Designing a minibinder against bacterial phosphoglucomutase

The target, a bacterial phosphoglucomutase sequence that may cover just one domain: MTEEFGAPCYARIDAPATPEEKNKLKKLSAEDVKASEFAGEKIVGKYTSAAGNNEAIGGLKVATENGWFAARPSGTEDVYKIYAESFKSEEHLKQIQKEAQELVKEVLSPQPQKA

The starting binder, a 94-residue miniprotein: GNNNDDDEARLRRRLKKSDKYFKILSDAEDELEKAFPNAKKIDKKKVKKKIKKTVKKFLKKFNKAVDDDEDDDDFLKRILEEEKEDFLEKIDKL

Co-folded model of the target and the binder:
């Protein structure tokens, strides 16, 4: 029996969002995402509508070497949707989903940062 | 070991394809967002018809994009199915 194999994994999850939070997600800039690492990997791309490199999505996309997520406001429900893919494993996918929800909640927070 | 060029190319293809499909979805949502406030007012039947038309246009564009895609994978088809169901559910609530 061979060891476990990593395979591409993908999923969508929804998280509650007020209309105000959805609008903020639509207008988010890359500078609002302070992190340089995500899900245990270096961030290789941040994409937002304000930067002009994610106009098709109207939200936030973050990419690392082995995965990515896209967070979009729903136009039909009071949620935002997180689409995620891992090229490593289902465990990594779950980490991406968890950290994506945390990151989006943080950047949508009214509190400005200040460590 | 590591073949970073293949991994980077795969990532780039997925990101680019997702942009195309999410643009189609975003355009449909913009049209629906304009229609839903009117449904609350006076022209419920006309709004439902317009929403169904918009969903039909979305499905046509998305299916064509999937048919044209060499990297046919279940992720994008799953996006289509889930978003379609969300739209149809919203119409039923009108």
């Amino acid at each position: 029996m061979t060891e476990e194999f990593g395979a591409p994994c993908y999923a969508r999850i929804d998280a509650p969002a007020t209309p105000e939070e959805k609008n903020k997600l639509k207008k988010l800039s890359a500078e609002d995402v302070k992190a340089s690492e995500f899900a245990g990997e270096k961030i290789v791309g941040k994409y937002t509508s304000a930067a002009g490199n994610n106009e098709a999505i109207g939200g936030l996309k973050v990419a690392t070497e082995n995965g990515w997520f896209a967070a979009r406001p729903s136009g039909t429900e009071d949620v935002y949707k997180i689409y995620a893919e891992s090229f490593k494993s289902e465990e990594h996918l779950k980490q991406i989903q968890k950290e994506a929800q945390e990151l989006v909640k943080e950047v949508l927070s009214p509190q400005p940062q200040k460590a | 070991g590591n073949n970073n060029d293949d991994d980077e190319a795969r990532l780039r293809r997925r990101l680019k394809k997702s942009d195309k499909y999410f643009k189609i979805l975003s355009d449909a949502e913009d049209e629906l967002e304009k229609a839903f406030p009117n449904a609350k007012k006076i022209d419920k039947k006309k709004v439902k018809k317009k929403i169904k038309k918009t969903v039909k246009k979305f499905l046509k564009k998305f299916n064509k994009a999937v048919d044209d895609d060499e990297d046919d994978d279940d992720f994008l088809k799953r996006i289509l199915e889930e978003e379609k169901e969300d739209f149809l559910e919203k119409i039923d609530k009108l």

The site is a set of strands and their neighboring loops. It offers aromatic side chains (Tyr10, Trp68, Tyr83, Phe87), positive charges (Arg12, Lys61, Arg72, Lys81) and negative ones (Glu65, Glu77, Glu85). The binder lies against it with helices 1 and 3.

All structures here are predictions, and the binding verdicts are computed from them, not measured. At each step, a script makes several substitutions in the template, meaning the best design so far. They are judged together, so explanations are inferences.

Q: In step 1, is the variant with Arg14→His and Ile79→Met predicted to bind worse than the template?

A: No, it is predicted to bind better, and becomes the template. In helix 1, His14 trades arginine's salt bridge with target Glu85 for a hydrogen bond, still resting against that residue and target Phe87. In helix 3, Met79 keeps isoleucine's contact with target Tyr83 and also reaches Tyr10. Flexible methionine may fit well between the two rings, though either substitution could be responsible.

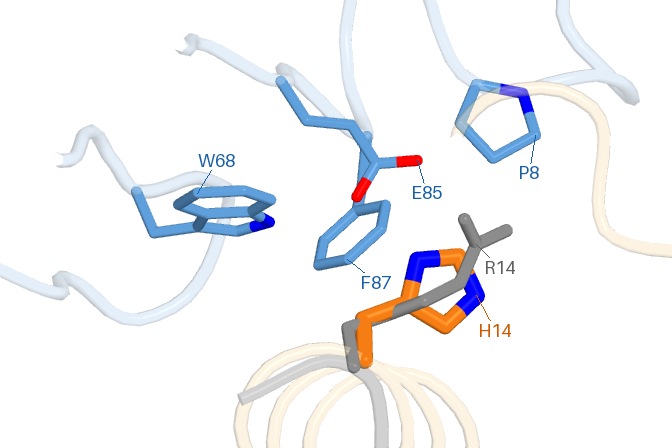
Arg14→His beside target Trp68, Glu85 and Phe87, with the old side chain in gray, the new one in orange and target residues in blue. In every panel, a dashed line is a polar contact in that particular model; only those that persist from model to model count as bonds in the text.

Q: Would step 2's variant, with Ser18→Ala, Arg78→Lys and Lys90→Leu, outcompete the template?

A: Yes, the model suggests it would, and all three carry forward. Ala18 gives up serine's hydrogen bond to target Lys61 but stays against Trp68. Lys78 leans on target Tyr10 as arginine did, and binder Glu82 now joins it. Leu90 loses a hydrogen bond to the backbone of target Thr76 while keeping the packing. Neither lost bond seems essential.

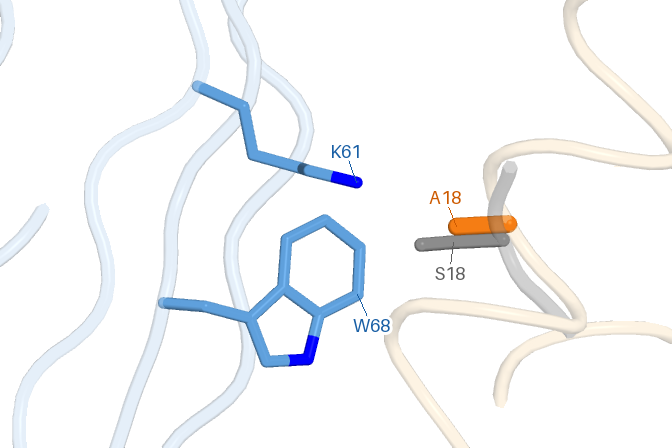
Ser18→Ala with target Lys61 and Trp68.

Q: Are step 3's Leu15→Tyr, Lys23→Ile and Leu25→Glu likely to harm binding?

A: Yes, the predicted harm is severe, and the template stays. The model finds no reliable placement for this variant, so only the old contacts can guide us. Leu15 nestles against target Lys61, Ala63 and Trp68, where tyrosine may be too bulky. Nearby in helix 1, Lys23 touches target Ala56 and Leu25 lies along target Arg72, and those contacts could suffer too.

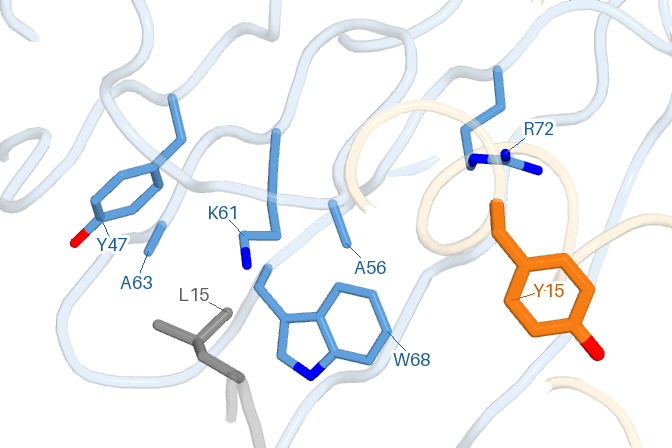
Leu15→Tyr, laid onto the template's pose, near target Tyr47, Lys61, Ala63 and Trp68.

Q: How do step 4's Ser26→Leu, Glu82→Lys and Glu89→Asp affect predicted affinity: enhancing, neutral or detrimental?

A: Strongly detrimental, with no trustworthy pose, so they are dropped. Leucine cannot replace Ser26's hydrogen bond to target Arg72. Glu82 hydrogen-bonds to target Tyr10 and lies against target Arg12, which would probably repel a lysine. Asp89 keeps the negative charge that already sits close to target Glu77.

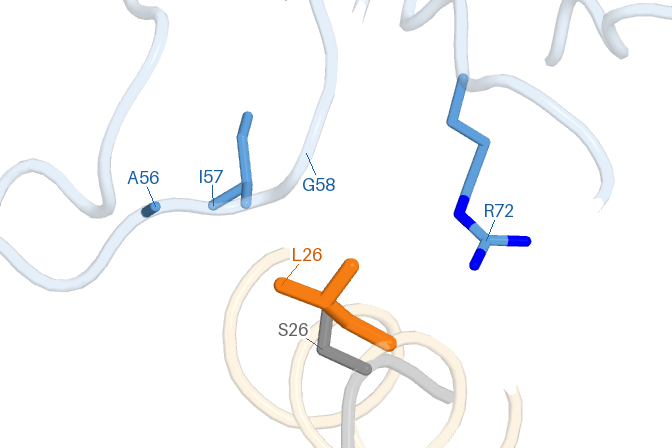
Ser26→Leu with target Ala56, Ile57, Gly58 and Arg72.

Q: In step 5, do Arg10→Leu, Ala18→Leu, Phe87→Gln and Glu89→Arg loosen the binder's modelled hold?

A: Yes, the modelled hold is far weaker, and the template stands. No convincing complex emerges. Arg10 normally lies on target Phe87, and Ala18 on target Trp68, where leucine may not fit. The binder's own Phe87 has no steady target contact but could support the fold. Arg89 ought to suit nearby target Glu77, yet any benefit is hidden.

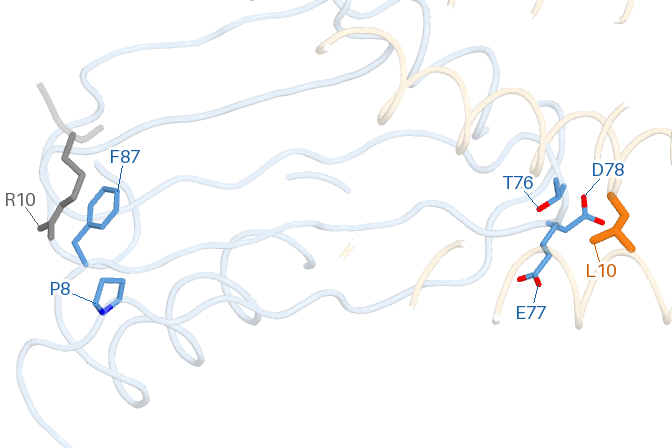
Arg10→Leu, overlaid on the template's pose, with target residues including Pro8 and Phe87.

Q: Is step 6's variant, with Leu11→Ile, Phe22→Asn and Glu82→Arg, predicted to bind worse than the template?

A: Yes, far worse, and it is discarded without a dependable pose. Phe22 covers target Ala70, Arg72 and Tyr83, a patch that small, polar asparagine would struggle to fill. Arg82 would put a positive charge beside target Arg12. Isoleucine also reshapes position 11, where leucine meets target Ala63, Glu65, Trp68 and Phe87.

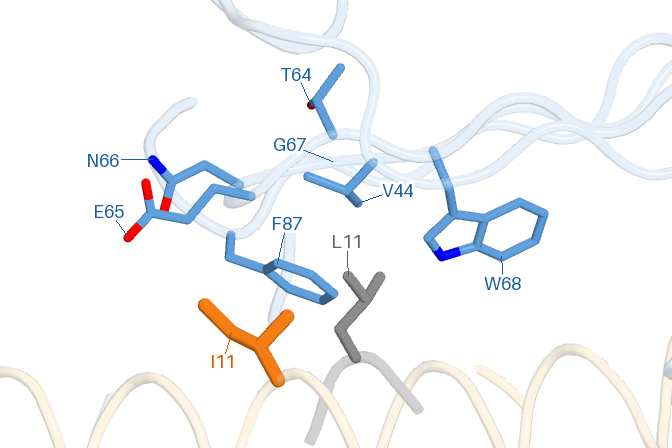
Leu11→Ile near target Thr64, Glu65, Trp68 and Phe87.

Q: Would step 7's variant, with Leu15→Phe, Asp19→His and Lys78→Arg, outcompete the template?

A: No, it is predicted to lose badly, so the template remains. The model cannot place it with confidence. Another aromatic ring at position 15 may crowd target Lys61, Ala63 and Trp68, and His19 removes the acid that pairs with target Lys61. Arg78, which lay against target Tyr10 in earlier templates, is a less obvious suspect.

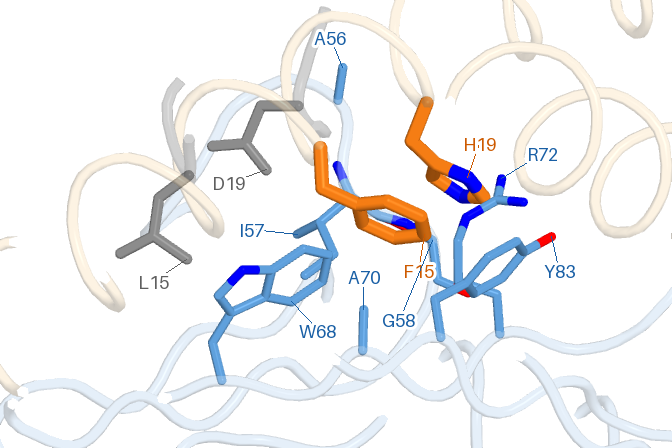
Leu15→Phe and Asp19→His, laid onto the template's pose, near target Ile57, Trp68, Ala70 and Arg72.

Q: Are step 8's Arg10→Leu, Asp19→His, Lys78→Arg and Glu82→Ala likely to harm binding?

A: Yes, the model predicts great harm and settles on no pose, so none is kept. The first three all appeared in earlier losses. Asp19's salt bridge to target Lys61 is again forfeited, and alanine cannot reproduce Glu82's hydrogen bond to target Tyr10 or its reach toward Arg12. Losing acids beside this positive surface is a plausible cause.

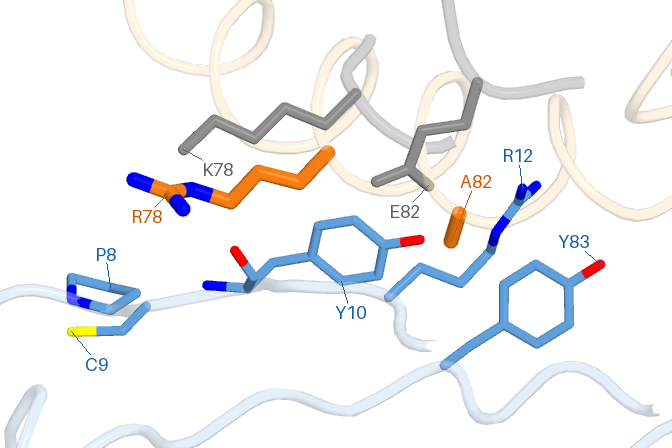
Glu82→Ala and Lys78→Arg, overlaid on the template's pose, with target Tyr10, Arg12 and Tyr83.

Q: Is the predicted effect of step 9's Glu8→Val and Asp71→Gly enhancing, neutral or detrimental?

A: Detrimental, and the template is unchanged. Neither position 8 in helix 1 nor position 71 in a loop touches the target steadily, before or after. Binder Ser26 loses its hydrogen bond to target Arg72, but the contacts do not explain how these substitutions would cause that.

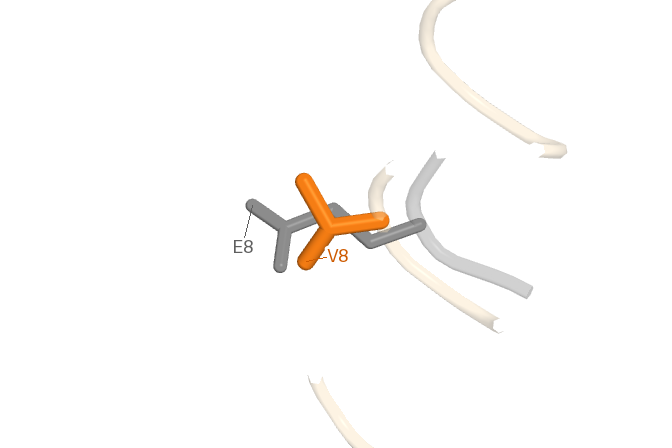
Glu8→Val, with no target residue close enough to draw.

Q: In step 10, do Lys53→Arg, Asp73→Asn and Glu82→Gln reduce the modelled hold?

A: Yes, the modelled hold is reduced, and they are set aside. Position 53 in helix 2 stays clear of the target, while Asn73 in a loop just grazes target Glu85. Gln82 keeps the hydrogen bond to target Tyr10 and the contact with Arg12, but no longer packs against the tyrosine. Its missing charge may matter. A new contact between binder Leu32 and target Thr76 does not compensate.

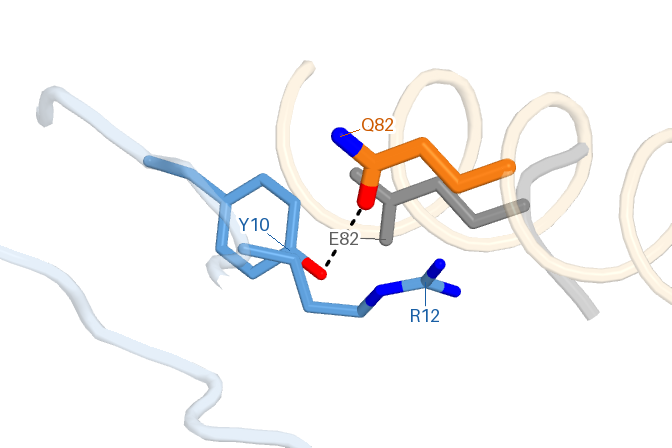
Glu82→Gln with target Tyr10 and Arg12.

Q: Is step 11's variant, with Leu11→Thr, Ile42→Met and Glu83→Asp, predicted to bind worse than the template?

A: No, it is predicted to bind better, and takes over as template. Thr11 gives up leucine's contact with target Phe87, stays against Ala63 and Trp68, and hydrogen-bonds to the backbone of target Thr64 and Glu65. That hydroxyl may anchor the start of helix 1: binder Asn4 now meets target Glu65, while binder Glu8 and Arg12 engage target Val44.

Asp83 preserves glutamate's salt bridges to target Arg12 and Lys81 and its hydrogen bond to target Tyr83. Met42, in a loop, makes no steady contact. Binder Glu89 also stops sitting close to the like charge of target Glu77.

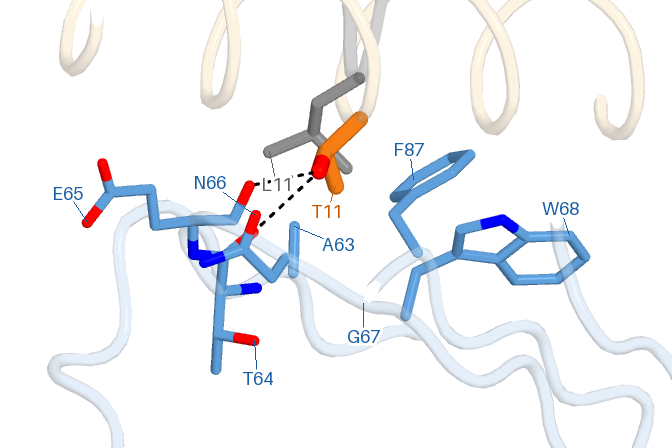
Leu11→Thr with target Ala63, Thr64, Glu65, Trp68 and Phe87.

Q: Would step 12's variant, with Thr11→Leu, Arg12→Asn and Ser26→Thr, outcompete the template?

A: No, the prediction has it losing, so the template holds. Leu11 regains target Phe87 but forfeits the backbone hydrogen bonds. Asn12 loses arginine's bonds to target Tyr47 and the Val44 backbone, while Thr26 still bonds to target Arg72. Binder Asn4 and Glu8 lose their contacts too. Despite new contacts for binder Asp19, the result fits the idea that the start of helix 1 benefits from polar anchors.

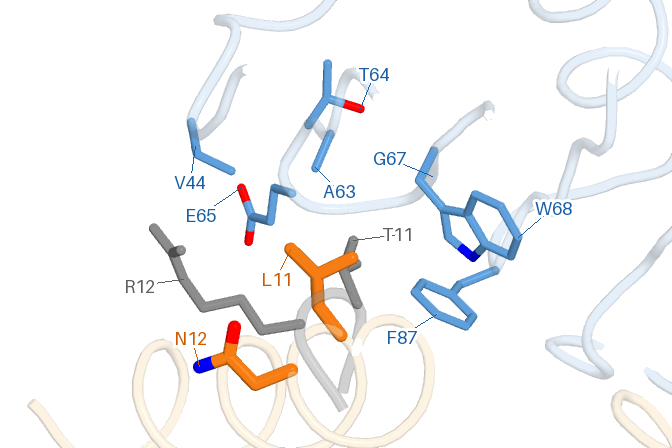
Thr11→Leu and Arg12→Asn near target Val44, Thr64, Glu65 and Trp68.

Q: Are step 13's Asn4→Thr, Glu8→Tyr and Phe22→Pro likely to harm binding?

A: Yes, heavy harm is predicted, with no credible pose, and they are rejected. Proline removes the ring spanning target Lys61, Ala70, Arg72 and Tyr83, and probably kinks helix 1. The other substitutions could disturb Asn4's contact with target Glu65 and Glu8's with target Val44.

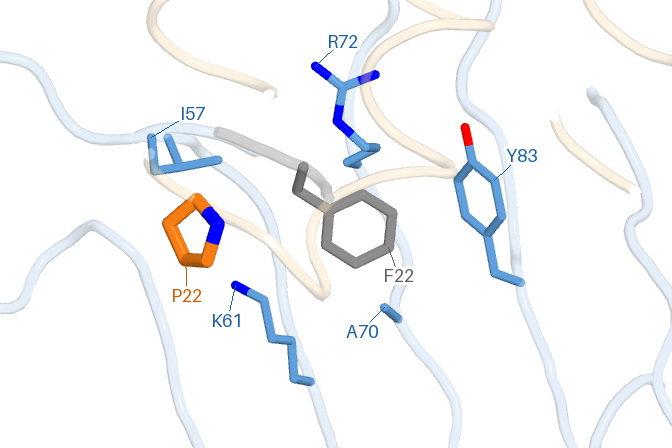
Phe22→Pro, laid onto the template's pose, among target Ile57, Lys61, Ala70, Arg72 and Tyr83.

Q: How would the model classify step 14's Asn4→Arg, Leu25→Ile, Phe75→Leu and Glu82→Asp: enhancing, neutral or detrimental?

A: Detrimental, so the template stays, even though Arg4 adds a salt bridge to target Glu65. Ile25 still meets target Arg72. Leu75 touches target Tyr10, Trp68 and Glu85 as phenylalanine did, perhaps less fully. Asp82 keeps the charge but loses target Tyr10, suggesting that length matters here. Binder Glu89 is also back near target Glu77.

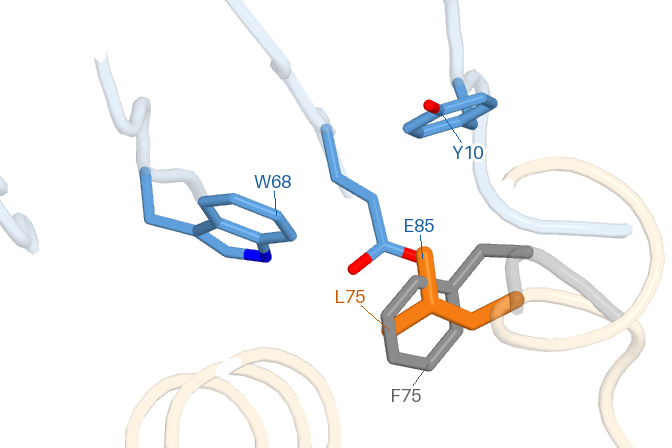
Phe75→Leu with target Tyr10, Trp68 and Glu85.

Q: In step 15, do Asn3→Glu, Glu8→Asp, Ala18→Thr and Leu90→Asn weaken the modelled hold?

A: Yes, it is predicted to weaken greatly, and none carries forward. Thr18 adds a hydrogen bond to target Lys61, and Asn90 leaves target Thr76 to bond with Glu77. However, Glu3 loses a faint contact with target Glu65, which may repel it, and the shorter Asp8 misses target Val44. Binder Asn4 and Arg12 lose contacts with those same residues, and binder Glu82 stops packing against target Tyr10. The new bonds apparently cannot offset these losses.

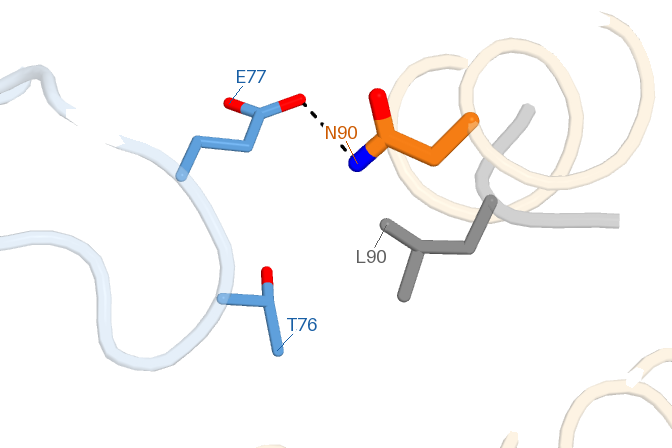
Leu90→Asn with target Thr76 and Glu77.

Q: Is step 16's variant, with Gly1→Ser, Glu8→Val, Lys23→Ala and Glu85→Ala, predicted to bind worse than the template?

A: No, it is predicted to bind better, and all four are kept. Val8 retains the contact with target Val44 and adds Glu65, placing a nonpolar side chain beside an acid that glutamate might repel. Ala23 only brushes target Ile57, where lysine packed, and binder positions 1 and 85 remain without steady contacts. Glu8→Val was also part of step 9's loss, when position 8 did not reach the target, so its value may depend on context.

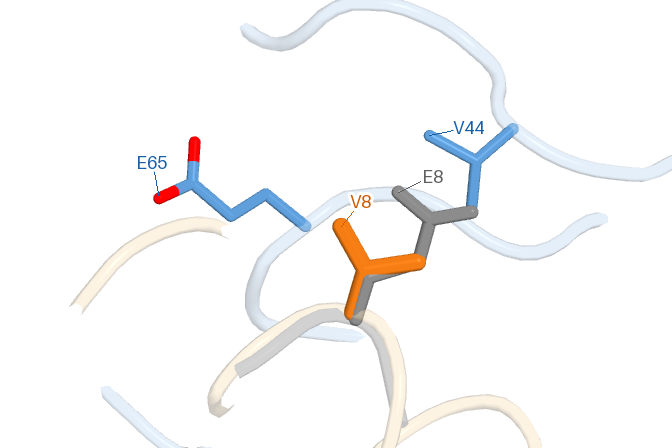
Glu8→Val with target Val44 and Glu65.

Step 16 gives the best design overall, combining the substitutions of steps 1, 2, 11 and 16. Its modelled interface is confident, and it is predicted to bind far better than the start.

The final sequence: SNNNDDDVARTRRHLKKADKYFAILSDAEDELEKAFPNAKKMDKKKVKKKIKKTVKKFLKKFNKAVDDDEDDDDFLKKMLEEDKADFLELIDKL

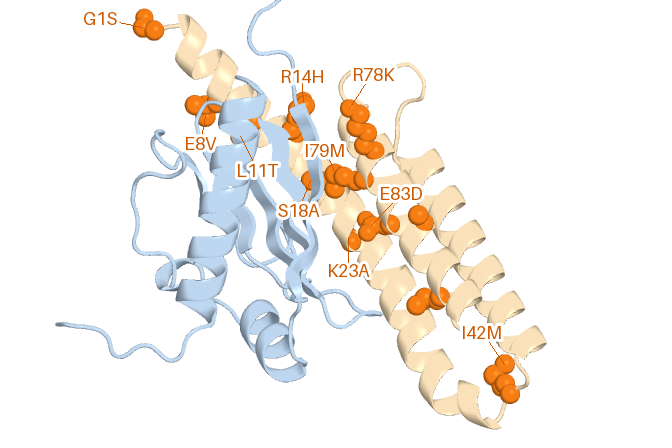
The whole final complex, with the target in pale blue, the binder in pale orange and side chains that differ from the start as orange spheres.

So what does this target want? No substitution was tested alone, but the predictions favor a closely fitted helix 1. It has Val8 against target Val44, Thr11 and Arg12 bonding to the target backbone, and His14 beside target Glu85 and Phe87. Medium-sized Leu15 and small Ala18 meet target Trp68, while aromatic Phe22 covers target Ala70, Arg72 and Tyr83. In helix 3, nonpolar Phe75 and Met79 meet the target's aromatic rings, and Leu90 rests on target Thr76.

The predictions also favor acids facing the target's positive charges: binder Asp19 for Lys61, Glu29 for Arg72, and Asp83 and Asp86 for Arg12 and Lys81, although positions 29 and 86 were never varied. Binder position 82 seems to need both the charge and the length of glutamate, since every variant replacing it fares worse.

The changes to avoid, on these predictions, are aromatic rings at binder position 15, larger side chains at 18, and the loss of Asp19, Phe22 or Glu82. An extra hydrogen bond or salt bridge is no guarantee of better predicted binding when the surrounding fit suffers.